Reshaping a nanobody against a Spiroplasma zinc ribbon protein

The target was a zinc ribbon domain-containing protein from an unclassified Spiroplasma, possibly just one domain of it: MSDGNKNYKKCQSCALAINNDKNRGTNEDGTLSAKYCWHCYKNGQFTQPNINCDEMQQISFSFFKKQHPIKAFFFRKSYFKAIAKLSRWMDKNK

The starting binder was a nanobody, numbered here sequentially along its chain: EVQLVESGGGLVQAGGSLRLSCVASGITVEDSLLAWYRQPPGNERDWVATIVEDLLVYADSVKGRFTVSRDNAKNTLYLQMNSLEPEDTATYYCWDDYNRIWGQGTLVTVSS

The site combined a helical stretch of the target, including E55, Q58, I59, S62, F63 and K66, with loops carrying W38, H39 and Q48 through N50. The nanobody met it mainly through its binding loops CDR2 and CDR3, plus some framework. All structures and binding outcomes here were computed, and none was measured. Each step modified the best design so far, called the baseline.

Step 1 made the replacements L33S+V52L in CDR1 and CDR2, where both old residues grazed target I59 and S62. The thing to know about this pair is that it strengthened the predicted interaction. S33 stayed peripheral, while L52 settled against both target residues. Leucine's longer reach may have filled a gap, though the replacements were not separated. This became the baseline.

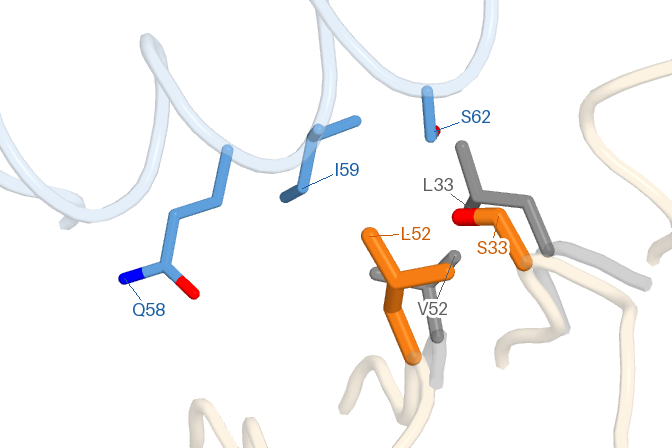
V52L and L33S near target Q58, I59 and S62, with old side chains gray, new ones orange and target residues blue. The close-ups each come from a single predicted structure, whose polar contacts are dashed; a bond that most other predictions lack is treated as absent in the text.

Step 2 tried L52F+V57L+Y98W+R100N. In CDR2, L52 lay against target I59 and S62, and V57 against target E55. In CDR3, Y98 hydrogen-bonded to target S62 and touched F63 and K66, while R100 rested on target W38. The set seemed to diminish predicted affinity sharply. No reliable pose emerged, and three enlarged side chains may have crowded the interface.

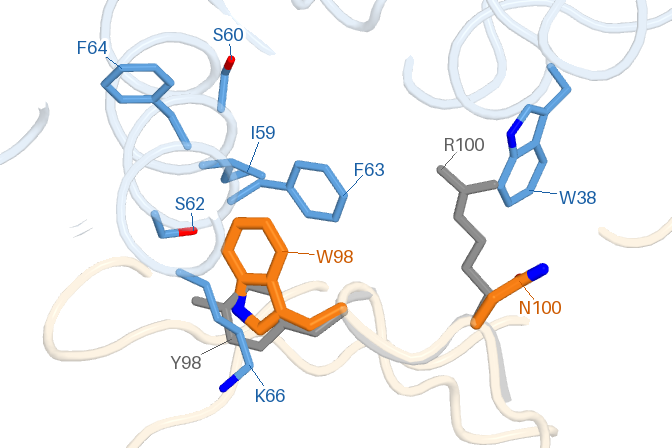
Y98W and R100N laid onto the earlier pose, near target W38, S62, F63 and K66.

Step 3 was W95M+D97K in CDR3. W95 leaned on target W38, and D97 brushed target H39 and F63. Once these were in the sequence, predicted affinity was far lower. The binder could not be placed with confidence; reversing the charge at 97 was one possible cause.

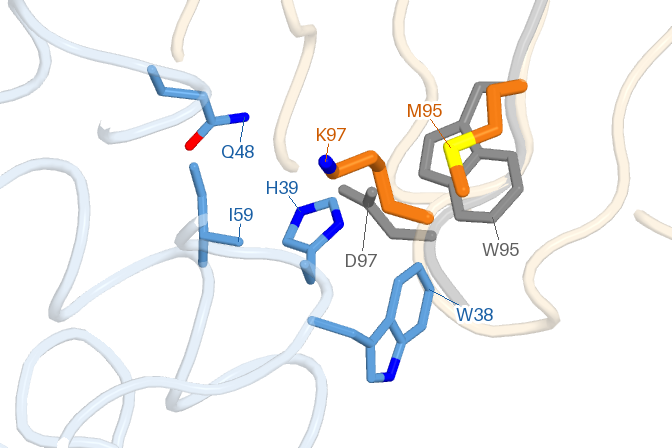
D97K and W95M laid onto the earlier pose, near target W38 and H39.

Step 4 combined L55I+D97V. Binder L55 in CDR2 sat against target E55, Q58 and I59, and D97 lightly met target H39 and F63. Of the baseline and this variant, the better predicted binder was the baseline, by far. The variant's position was uncertain. Both new side chains branch next to the backbone, which may have suited the loops poorly.

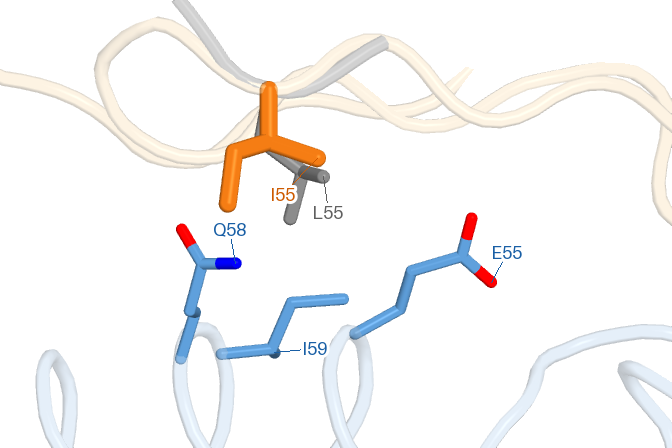
L55I laid onto the earlier pose, beside target E55, Q58 and I59.

Step 5 tested S32N alone, at a CDR1 serine with no consistent target contact. For predicted binding, the replacement was about neutral. N32 hydrogen-bonded to target K66, while binder Y98 gained target Q67 but lost its bond and packing with S62. These changes may have cancelled, and the baseline stayed.

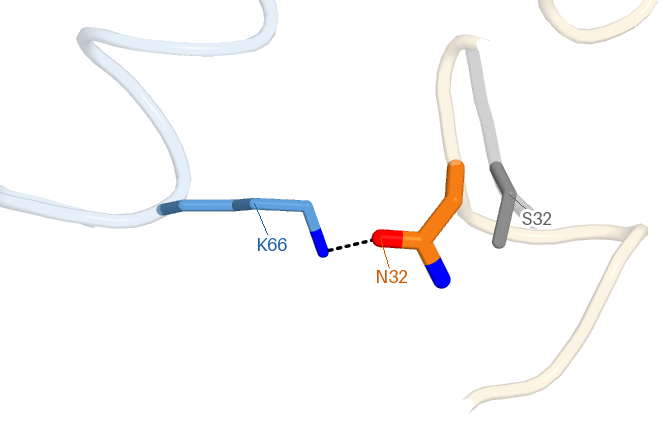
S32N beside target K66.

Step 6 tried S33L+L52V+D54T+V57A. S33 skimmed target I59 and S62, L52 pressed on both, D54 in CDR2 had no regular partner, and V57 touched target E55. The main point about this set is that it greatly weakened the modelled interaction. It gave no dependable pose. Undoing step 1 while trimming V57 probably left too little packing against the helix.

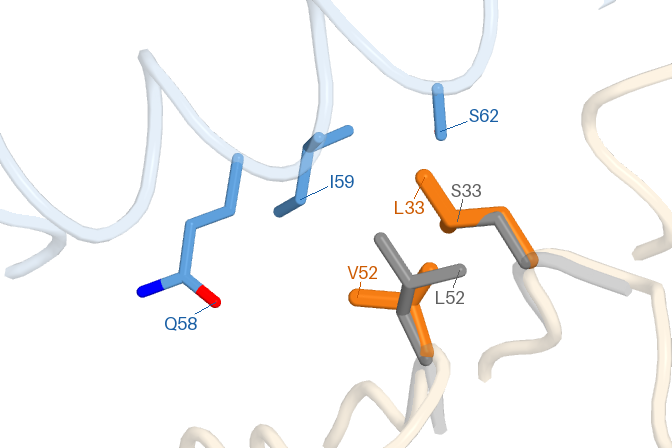
S33L and L52V laid onto the earlier pose, near target Q58, I59 and S62.

Step 7 was S33Y+T50V+D97N+R100K. Three old contacts were faint: S33 with target I59 and S62, CDR2's T50 with target Q48 and I59, and D97 with target H39 and F63. R100 lay on target W38. These replacements appeared to cut predicted affinity severely. With no trustworthy pose, the cause remained open.

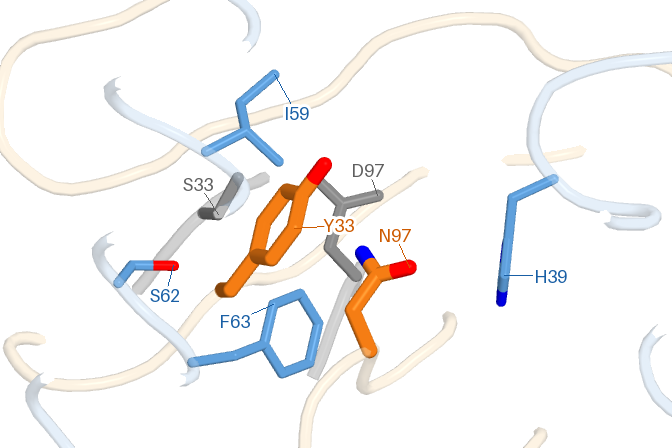
S33Y and D97N near target H39, I59, S62 and F63.

Step 8 paired Y58S+R100L. Y58 in CDR2 used its backbone to hydrogen-bond to target N50, and R100 rested on target W38. With both in place, computed affinity was much lower. Yet S58 kept the bond and L100 still met W38, so the contacts did not explain the loss.

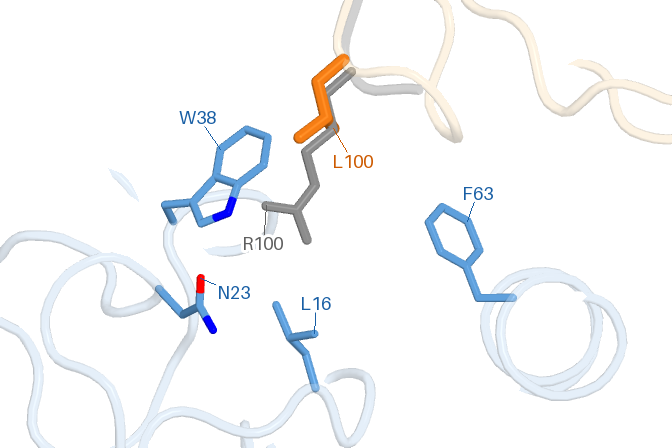
R100L near target L16, N23, W38 and F63.

Step 9 made V57T+D97A, where V57 contacted target E55 and D97 just reached target H39 and F63. Between this variant and the baseline, the prediction heavily favored the baseline. No clear binding position emerged. Threonine is close to valine in shape, suggesting that its added polarity, the lost aspartate or both mattered.

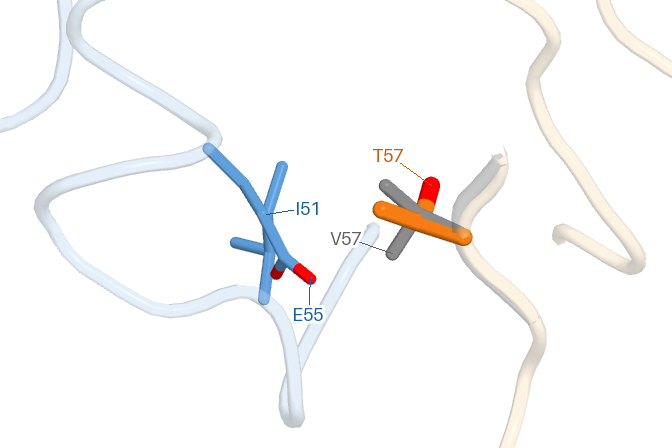
V57T laid onto the earlier pose, beside target I51 and E55.

Step 10 tried L52M+V57Y+Y98N+R100K. L52 covered target I59 and S62, V57 met target E55, Y98 engaged target S62, F63 and K66, and R100 met target W38. For modelled binding, the combination was strongly unfavorable. The pose was unresolved, and with four contacting side chains changed, none could be singled out.

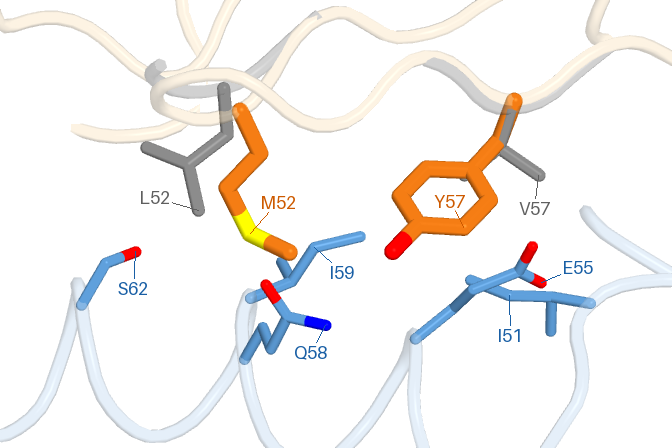
V57Y and L52M laid onto the earlier pose, near target E55, I59 and S62.

Step 11 was L55M+A59V in CDR2. L55 lay across target E55, Q58 and I59, and A59 grazed target N50. What mattered about this pair was that it strengthened the predicted interaction. Both new residues kept the same partners. Elsewhere, binder L52 reached target Q58, R100 hydrogen-bonded to target N23, and Y98 traded target S62 for Q67. Flexible methionine may have let the binder settle better, though valine could have contributed. Both were carried forward.

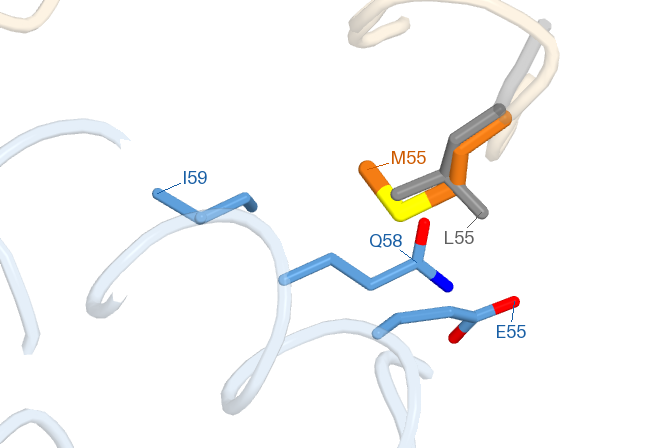
L55M against target E55, Q58 and I59.

Step 12 tested W95T, replacing the tryptophan that leaned on target W38. It seemed to enhance predicted affinity. T95 made no lasting contact, but binder T50, V57 and Y98 gained packing on target I59, I51 and C14, respectively. Binder D60, D97 and Y98 lost packing on target N50, F63 and K66. Removing the bulky ring perhaps allowed a better overall fit, and this became the baseline.

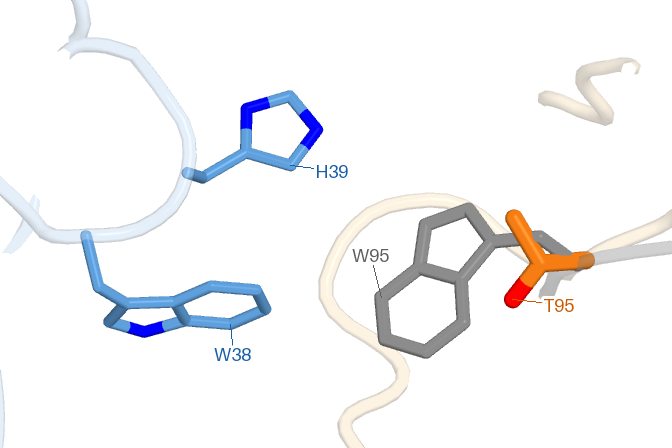
W95T near target W38 and H39.

Step 13 combined S33D+L52E+D96S+R100M. S33 remained marginal, L52 touched target Q58, I59 and S62, and D96 in CDR3 formed a salt bridge with target K66. R100 lay on target W38 and hydrogen-bonded to N23 and the K22 backbone. Once these replacements were in, expected affinity was far lower. No convincing pose resulted. Two acidic groups near the target's hydrophobic I59 may have been costly, as may losing arginine's bonds.

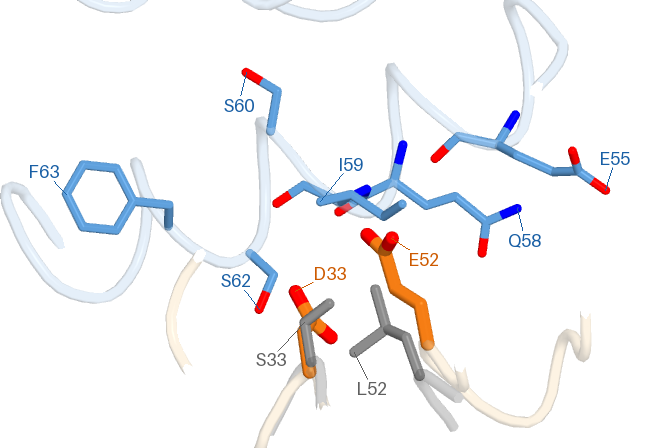
L52E and S33D laid onto the earlier pose, near target Q58, I59 and S62.

Step 14 was D96E+D97T. D96 paired with target K66, and D97 hydrogen-bonded to target H39. Of the two designs, the baseline was the far better predicted binder. The variant could not be reliably positioned. Since glutamate preserved the charge at 96, suspicion fell on its extra length or the missing aspartate at 97.

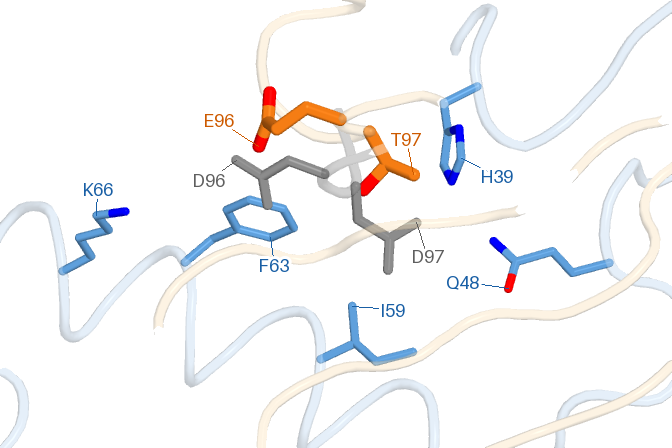
D97T and D96E near target H39, F63 and K66.

Step 15 tested L52I, at the leucine touching target Q58, I59 and S62. For predicted binding, this was highly unfavorable. I52 held only S62. In the framework, E44 lost its salt bridge to target K42 and W47 lost target P49 and N50, although binder E53 and D60 gained contacts with target K65 and N50. The two side chains are isomers, so shape was the likely issue: leucine branches farther out, apparently where this helix needed it.

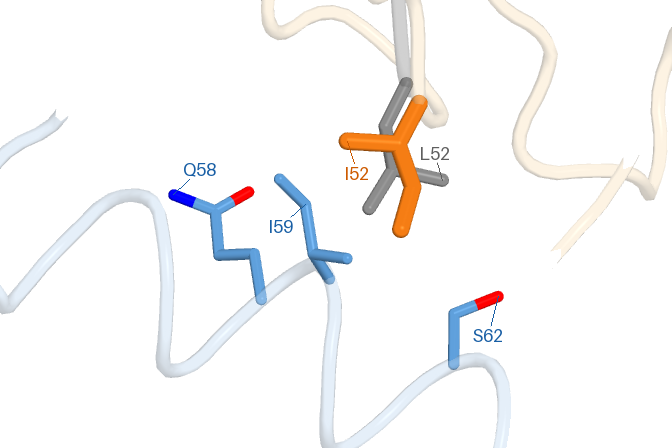
L52I beside target Q58, I59 and S62.

Step 16 tried L52V+V57A+D97L+Y98F. L52 spanned target Q58, I59 and S62, and V57 met target N50, I51 and E55. D97 bonded to target H39, and Y98 nestled among target C14, L16, W38, H39 and F63. The upshot was a much weaker modelled interaction. V52 kept only I59, and A57 hardly reached the target. L97 packed on H39 and F63 without the hydrogen bond, and F98 moved to F63, K66 and Q67. New polar contacts elsewhere apparently could not offset these changes.

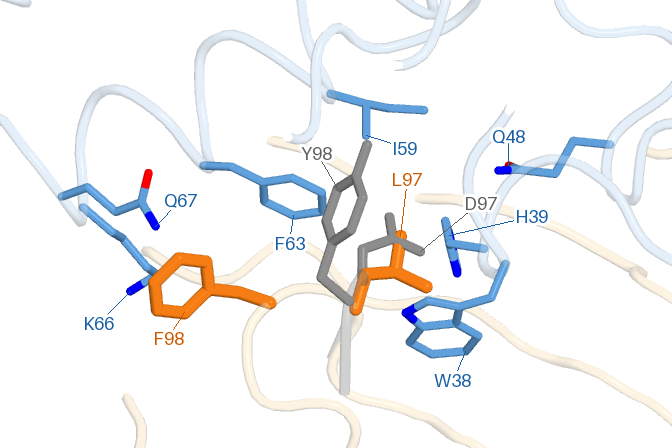
Y98F and D97L near target H39, F63, K66 and Q67.

Step 17 made S32N+D54T+Y58I+D96N. S32 brushed target K66, D54 had no stable partner, Y58 skimmed target N50, and D96 held the salt bridge to K66. The set appeared to enhance predicted affinity. N32 hydrogen-bonded to K66 while N96 only grazed it, T54 stayed free, and the I58 backbone bonded to N50. Binder D60 and D97 gained packing on target N50 and I59, while V57 lost target I51. N32 may have compensated for the salt bridge, but no replacement could be credited alone. All four entered the baseline.

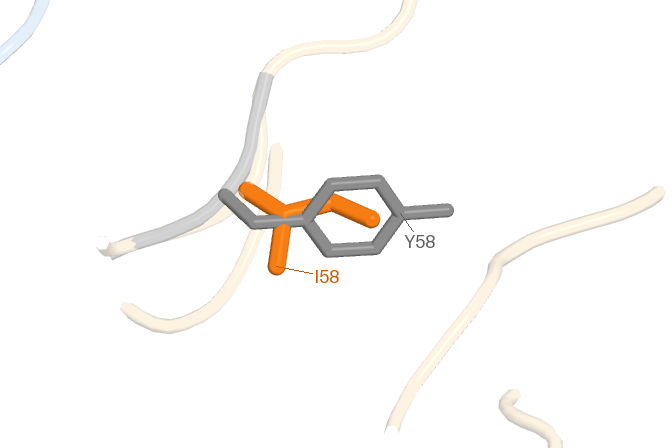
Y58I, with no target residue close enough to be drawn.

Step 18 was V57A+V59A. V57 rested on target E55, and V59 lightly touched target N50. With two alanines in the sequence, computed affinity was much lower. A57 touched target I51 and E55, and A59 still grazed N50, but the pose shifted. Binder D97 lost target H39 and I59, and Y98 lost target L16. The valines may have braced the orientation that CDR3 depended on.

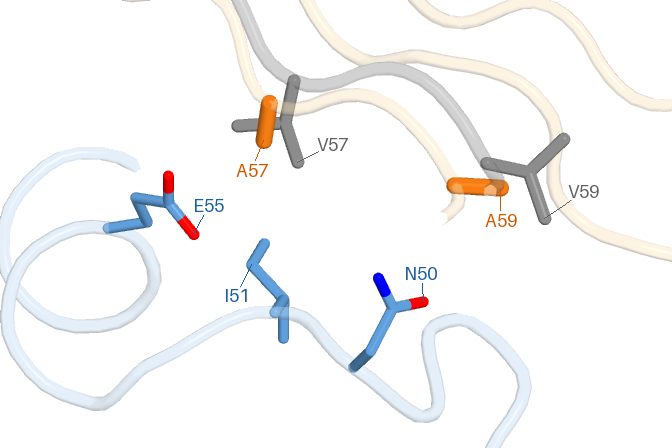
V57A and V59A near target N50, I51 and E55.

Step 19 tested R100L alone. R100 rested on target W38 and hydrogen-bonded to N23 and the K22 backbone. Of the baseline and this variant, the baseline was predicted to bind better. L100 packed on target F63 instead, and binder D97 left target H39 and I59 for F63 and a salt bridge with K66. Leucine's side chain cannot donate hydrogen bonds, which probably removed an anchor for CDR3.

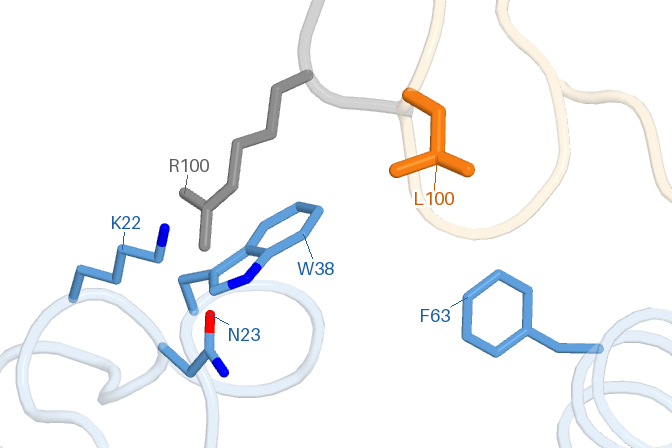
R100L near target K22, N23, W38 and F63.

The best design came from step 17 and carried S32N+L33S+V52L+D54T+L55M+Y58I+A59V+W95T+D96N. It had a confidently modelled interface and far better predicted binding than the start: EVQLVESGGGLVQAGGSLRLSCVASGITVEDNSLAWYRQPPGNERDWVATILETMLVIVDSVKGRFTVSRDNAKNTLYLQMNSLEPEDTATYYCTNDYNRIWGQGTLVTVSS

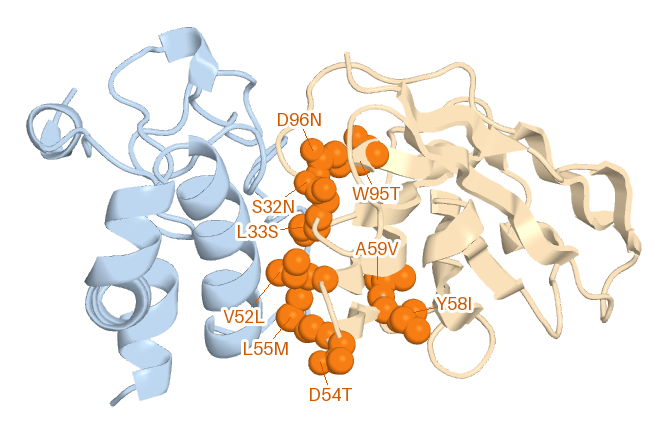
The final complex, with the target pale blue, the binder pale orange and side chains that differ from the start as orange spheres.

Against this target, the predictions favored hydrophobic CDR2 side chains along the helix from E55 to S62: leucine at 52, methionine at 55 and valine at 57, supported by T50. In CDR3 they favored a small residue at 95, aspartate at 97 bonding to target H39, tyrosine at 98 among target C14, L16, H39 and F63, and arginine at 100 reaching target K22, N23 and W38. Around these, binder N32 held target K66, E44 paired with target K42, and W47, D60 and the backbone at 58 engaged the target's Q48 to N50 loop.

The clearest things to avoid, each tested alone, were isoleucine at 52, leucine at 100 and keeping tryptophan at 95. Every variant that replaced V57, D97 or Y98 also had much poorer predicted binding, but always with other replacements present, so the case for preserving those three was less direct.